The target is ribonuclease VapC from Pseudomonadota: MKVVLDTNVLSELVKPTPNASVSQMILDAPVGSLFASEVTRYELRYGALMHPRPEHLWARIQALILPIPTWLNVTAEISERTAVIAAALDRRGLPIGAIDPFIAATALVLGCPVVTRNVRHFEIIDGLQVIDWHLER

The starting binder is a nanobody, numbered sequentially along its chain: QVQLVESGGALVQPGGSLRLSCAASGFEEIILAMRWYRQAPGKEREWVAGMFVDSGFTSYEDSVKGRFTISRDDARNTVYLQMNSLKPEDTAVYYCNVLDQKNYWGQGTQVTVSS

The structures and binding effects described here all come from computation, not from measurement.

In the first trial, what does changing the binder's Phe57 to Asp do to predicted affinity? This CDR2 ring lies against the target's helical Ala20, Ser23, Gln24 and Leu27.

It reduces it greatly, and the starting design remains the parent sequence, the best design so far. No reliable bound structure emerges. A short, charged side chain is probably a poor substitute for a ring covering a largely nonpolar surface.

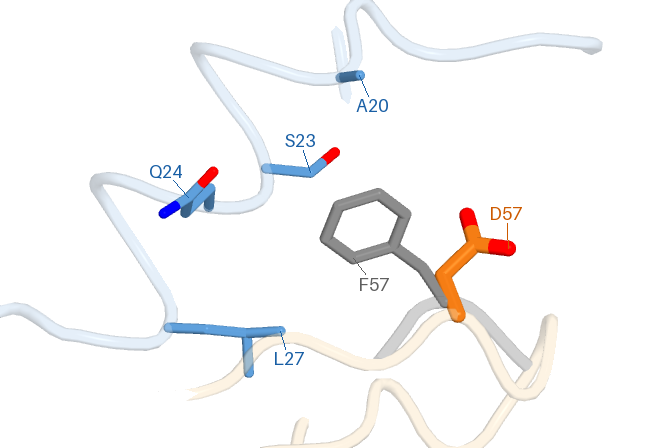
Phe57 to Asp beside target Ala20, Ser23, Gln24 and Leu27, with the old side chain gray, the new one orange and the target's residues blue. Dashes in these pictures mark polar contacts in a single prediction; the description keeps to bonds found in a majority of the models.

The binder's Ser59, in CDR2, rests against target Gln24. Is Ser59 to Trp predicted to be better, worse or a tie?

Much worse, so the edit is dropped. The model cannot place the variant with confidence, perhaps because the bulky indole has no room against the helix.

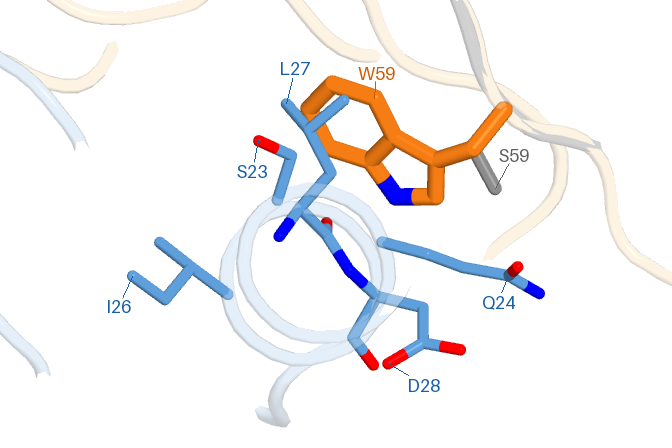
Ser59 to Trp, overlaid on the parent's pose near target Gln24, Leu27 and Asp28.

Would Asp100 to Ser, at a CDR3 residue that only grazes target Pro67, be expected to bind better or worse than the parent sequence?

Better, and this variant becomes the parent. Serine also just grazes Pro67, but its surroundings change. The binder's Leu32 and Leu99 now meet Pro67, and its Ile30 meets target Ala63. Meanwhile, binder Arg35 loses its hydrogen bonds to the backbone of target Leu27 and Ala29, and binder Gln101 loses its backbone bond to Pro67. Removing the charge may let the loop settle into closer nonpolar contact.

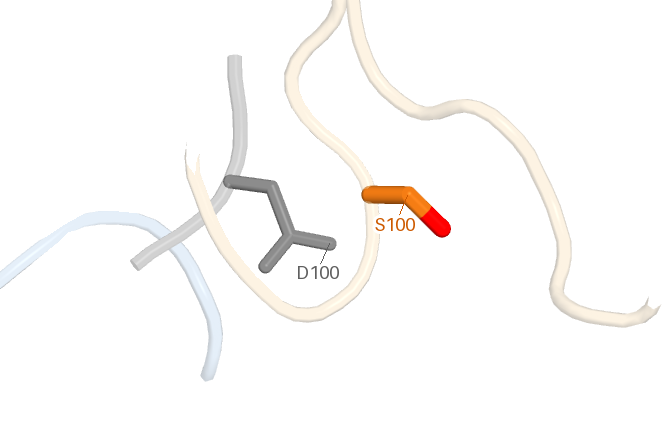
Asp100 to Ser, with no target residue near enough to be drawn.

In CDR2, Asp54 forms a salt bridge with target Arg60 and touches target Leu64, while Phe57 covers the helix around target Ser23. Is it true that Asp54 to Trp together with Phe57 to Ser weakens predicted binding?

True, and by a wide margin, so neither edit is kept. No dependable pose is found. Giving up both a charge pair and an aromatic contact is a plausible cause, though the trial cannot separate the two.

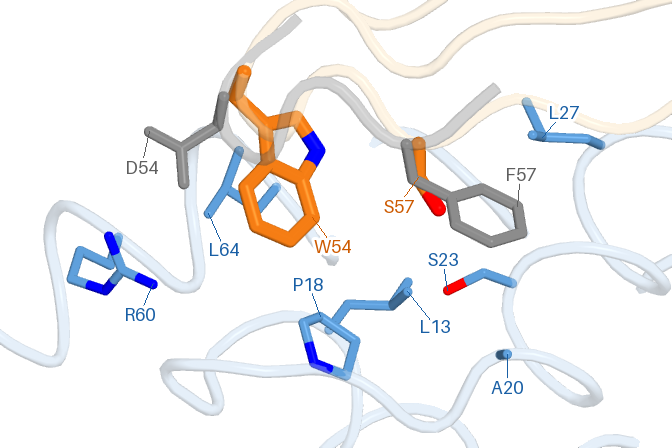
Asp54 to Trp and Phe57 to Ser, with target residues including Ser23, Leu27, Arg60 and Leu64.

At this point the binder's Arg35, in CDR1, leans on target Leu27. Does Arg35 to Leu leave predicted binding better or worse?

Neither. It looks about equal, and arginine stays. Leucine hardly reaches Leu27, and binder Leu99 loses contact with target Pro67. Since this parent lacks Arg35's earlier hydrogen bonds, there may be little to lose.

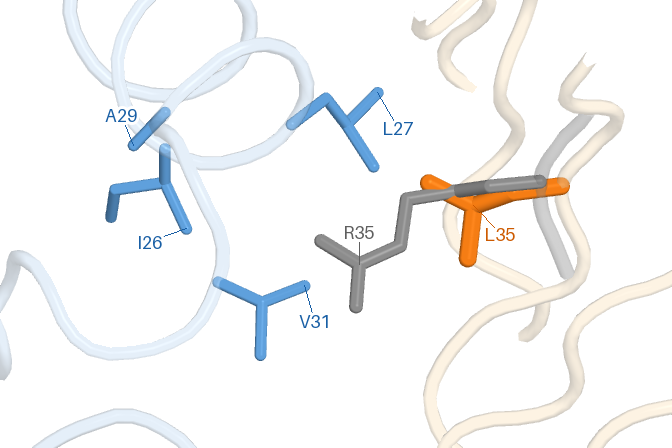
Arg35 to Leu near target Ile26, Leu27, Ala29 and Val31.

What does Ser59 to Thr do to computed affinity, now that this serine only brushes target Gln24 and Leu27?

It leaves it about where it is, and the parent is unchanged. Threonine sits more snugly against both residues, to no clear benefit. The position seems to accept an extra methyl group, though not tryptophan's bulk.

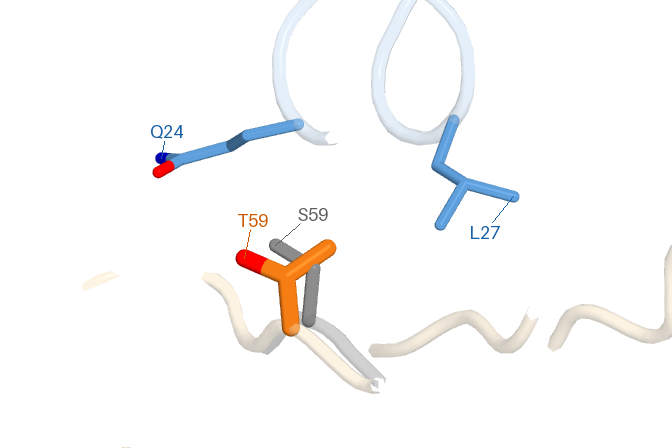
Ser59 to Thr beside target Gln24 and Leu27.

The binder's Gly50, in CDR2, makes only glancing contact with target Leu27. Should the prediction for Gly50 to Glu be tagged better, worse or tie?

Far worse, and glycine stays. The variant has no convincing bound arrangement. Glycine probably leaves space for Leu27 that a long side chain would invade, and a negative charge near target Asp28 may add to the cost.

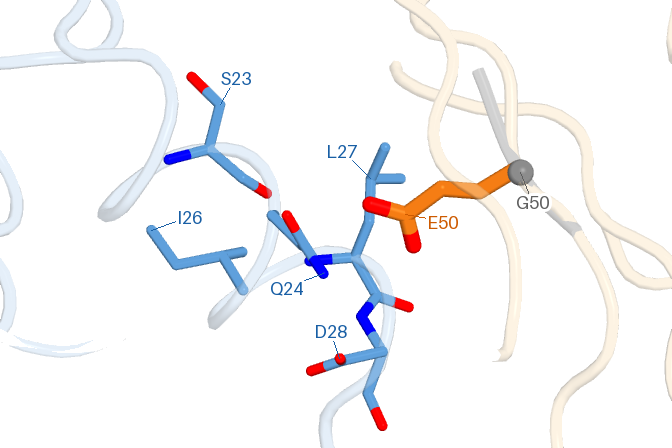
Gly50 to Glu, overlaid on the parent's pose near target Ile26, Leu27 and Asp28.

Would Phe57 to His be predicted to bind better or worse than the parent sequence, whose ring spans target Ala20, Ser23, Gln24 and Leu27?

Much worse, so it is set aside. Again the complex cannot be modelled with confidence. Histidine is aromatic but smaller and more polar, which suggests that this patch needs a broad hydrophobic face as well as a flat one.

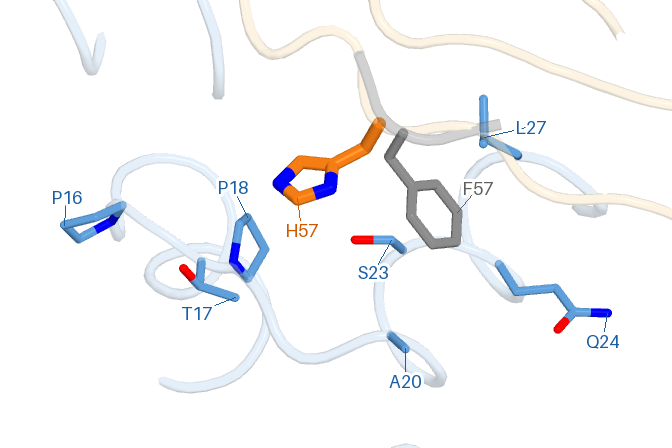
Phe57 to His, with target residues including Ala20, Ser23, Gln24 and Leu27.

The binder's Leu32, in CDR1, nestles against target Leu64, Pro67 and Ile68. True or false: with Leu32 to Val, predicted binding falls below the parent's?

False. It improves, and the edit is carried forward. Valine keeps Pro67 and Ile68 but gives up Leu64 in this model, while binder Arg35 regains its hydrogen bond to the backbone of target Leu27. A shorter hydrophobic side chain may let the two surfaces seat better.

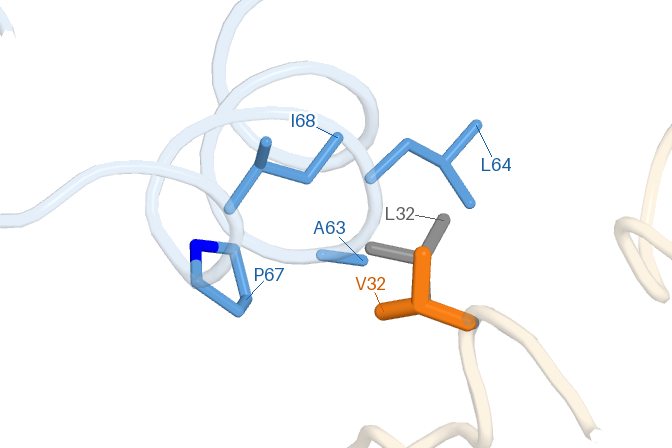
Leu32 to Val among target Ala63, Leu64, Pro67 and Ile68.

In CDR2, Gly50 skims target Leu27, and Phe52 presses on target Leu13, Ser23, Ile26 and Leu27. Does Gly50 to Phe combined with Phe52 to Val leave modelled binding better or worse?

Far worse, and both edits are discarded. No trustworthy pose results. Moving the ring probably crowds position 50 while leaving a hollow at 52, but either edit alone could be responsible.

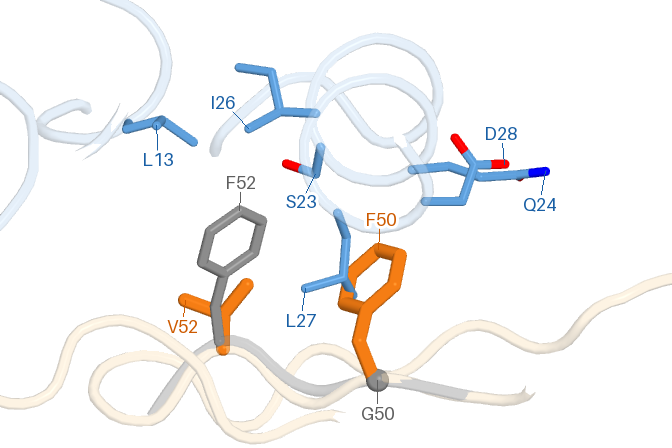
Gly50 to Phe and Phe52 to Val, overlaid on the parent's pose near target Leu13, Ser23, Ile26 and Leu27.

What happens to predicted affinity with Leu99 to Asp plus Asn103 to Pro? In CDR3, Leu99 lies on target Pro67 and Ile68, and Asn103 on target Val31.

It drops sharply, so the parent stands. The binder's placement becomes uncertain. Aspartate would bring a charge to a nonpolar patch, and proline could distort CDR3, but their separate effects are unknown.

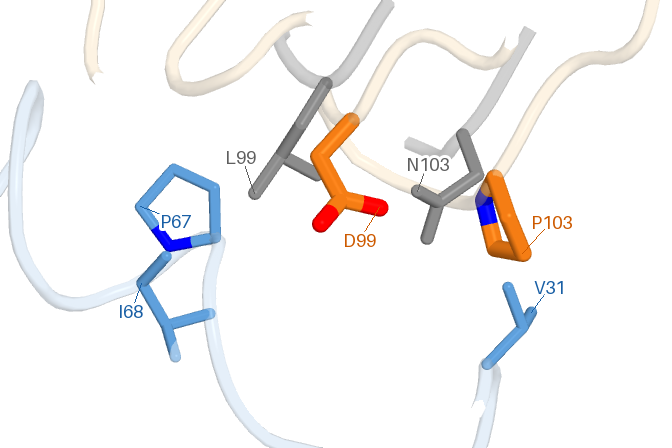
Leu99 to Asp and Asn103 to Pro near target Val31, Pro67 and Ile68.

The binder's Ala33, in CDR1, scarcely reaches target Leu27. Is the computed result of Ala33 to Ile better, worse or a tie?

Better, and it becomes the new parent. Isoleucine makes firm contact with Leu27, likely filling space that alanine leaves empty. Binder Arg35 stops packing against Leu27 and adds a hydrogen bond to the backbone of target Ile26.

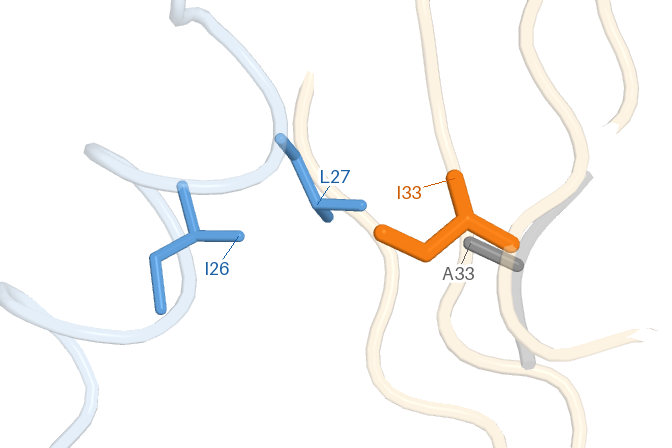
Ala33 to Ile beside target Ile26 and Leu27.

Would Thr58 to Lys together with Asn97 to Gln be expected to bind better or worse? Thr58, in CDR2, has no lasting contact with the target, and Asn97, in CDR3, touches target Val31 only lightly.

Better, and both edits join the parent sequence. Gln97 now rests on Val31, Lys58 just reaches target Leu27, and binder Ser55 picks up target Pro18. Glutamine's extra length may help, but neither edit is tested alone, so the gain belongs to the pair.

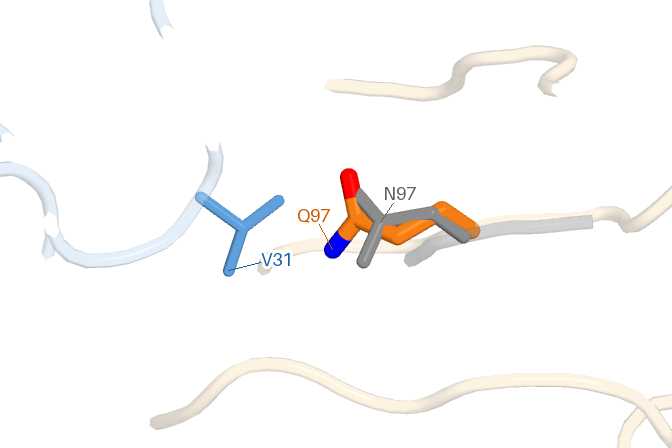
Asn97 to Gln beside target Val31.

The binder's Gln101, in CDR3, now has only faint contact with target Pro67. Is it true that Gln101 to Ala weakens predicted binding?

No, the variant is expected to bind about as well, and glutamine stays. Alanine makes no consistent contact with the target, so the side chain here probably contributes little.

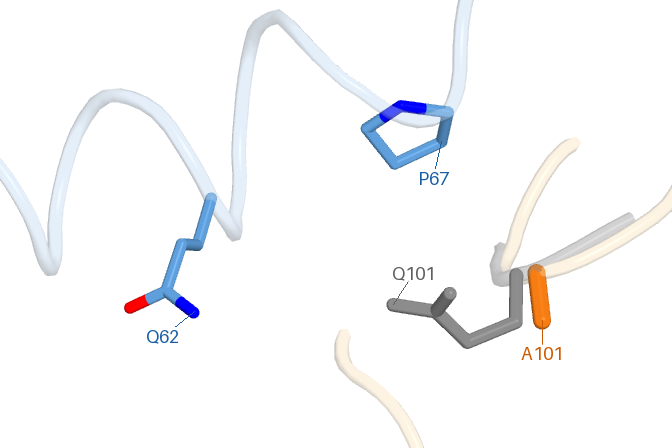
Gln101 to Ala near target Gln62 and Pro67.

Does Gly50 to Lys, at the glycine that just skims target Leu27, leave predicted binding better or worse?

Much worse, and the edit is rejected. Lysine does lie against Leu27, hydrogen-bond to its backbone and form a salt bridge with target Asp28, and binder Ile30 gains target Ala63. However, binder Val32 loses Ile68 and Leu64 (which it touches in this parent), and Arg35 loses its bond to target Ile26. Acidic and basic replacements both fare badly, so crowding is a likelier explanation than the sign of the charge.

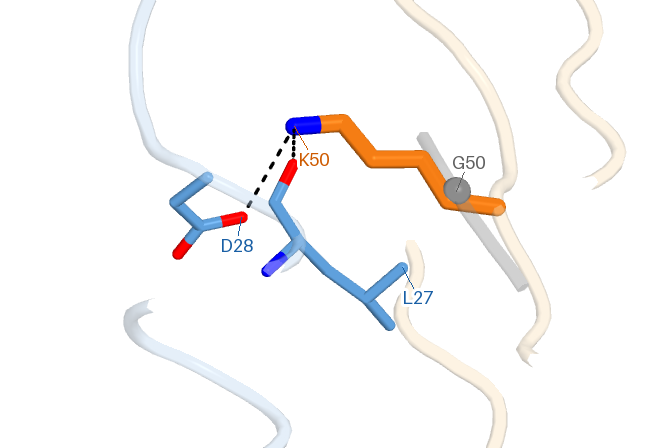
Gly50 to Lys beside target Leu27 and Asp28.

What does Phe57 to Leu do to modelled affinity, given the ring's spread across target Ala20, Ser23, Gln24 and Leu27?

It reduces it, though less severely than the polar replacements do, and phenylalanine stays. Leucine holds only Ser23, and binder Ser55 loses target Pro18. Hydrophobic character seems to help, but leucine apparently lacks the breadth to cover the patch.

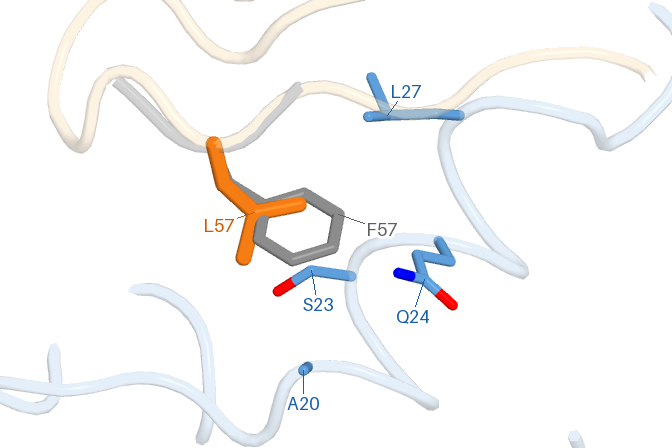
Phe57 to Leu beside target Ala20, Ser23, Gln24 and Leu27.

The binder's Arg35 now hydrogen-bonds to the backbone of target Ile26 and Leu27. Is Arg35 to Pro predicted to be better, worse or a tie?

Far worse, so arginine is retained. Proline has no stable target contact, and binder Asn103 loses target Val31. Binder Ile33 gains target Ile68, and binder Ser59 gains target Leu27 and a hydrogen bond to Asp28, suggesting a shifted fit. The lost arginine bonds may matter, but since leucine is tolerated in an earlier parent, proline's distortion of the backbone may matter too.

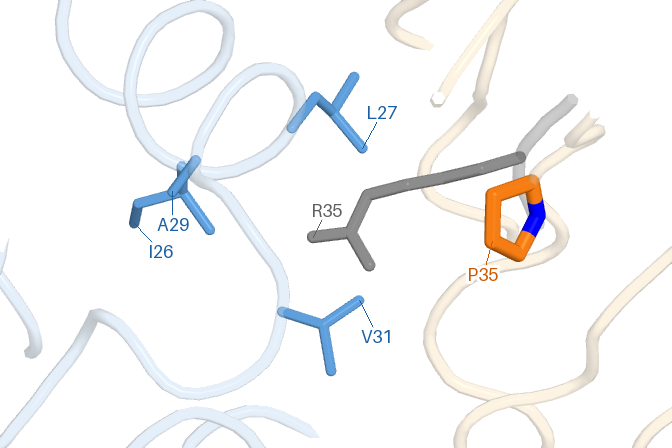
Arg35 to Pro near target Ile26, Leu27, Ala29 and Val31.

The best design overall carries Leu32 to Val, Ala33 to Ile, Thr58 to Lys, Asn97 to Gln and Asp100 to Ser. It is predicted to bind far better than the starting nanobody, with a confidently modelled interface.

Its sequence is: QVQLVESGGALVQPGGSLRLSCAASGFEEIIVIMRWYRQAPGKEREWVAGMFVDSGFKSYEDSVKGRFTISRDDARNTVYLQMNSLKPEDTAVYYCQVLSQKNYWGQGTQVTVSS

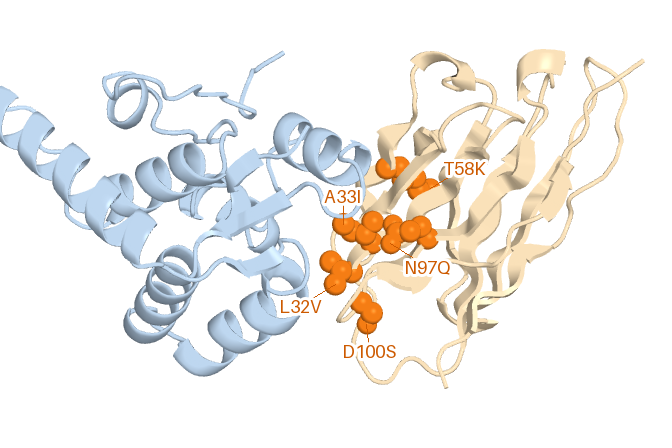
The final complex, with the target pale blue, the binder pale orange and the side chains that differ from the start as orange spheres.

What, then, does this target want from a binder? The predictions favor broad hydrophobic cover for the target helix running from Ala20 to Asp28, especially Leu27. On the binder, that means phenylalanine at 57 and isoleucine at 33, alongside Phe52 and the framework's Trp47, neither of which is tested alone. They also favor glycine at 50 and a small residue at 59.

The target's Leu64, Pro67 and Ile68 suit compact nonpolar side chains, supplied by binder Val32 and Leu99, with serine favored over aspartate at nearby position 100. Target Val31 is met by binder Gln97, Asn103 and Trp105. Binder Arg35 bonds to the target backbone, and Asp54 pairs with target Arg60, though that pair's own worth is not isolated.

The predictions argue against smaller or polar residues at binder position 57, long side chains at 50 even when they make a salt bridge, tryptophan at 59 and proline at 35.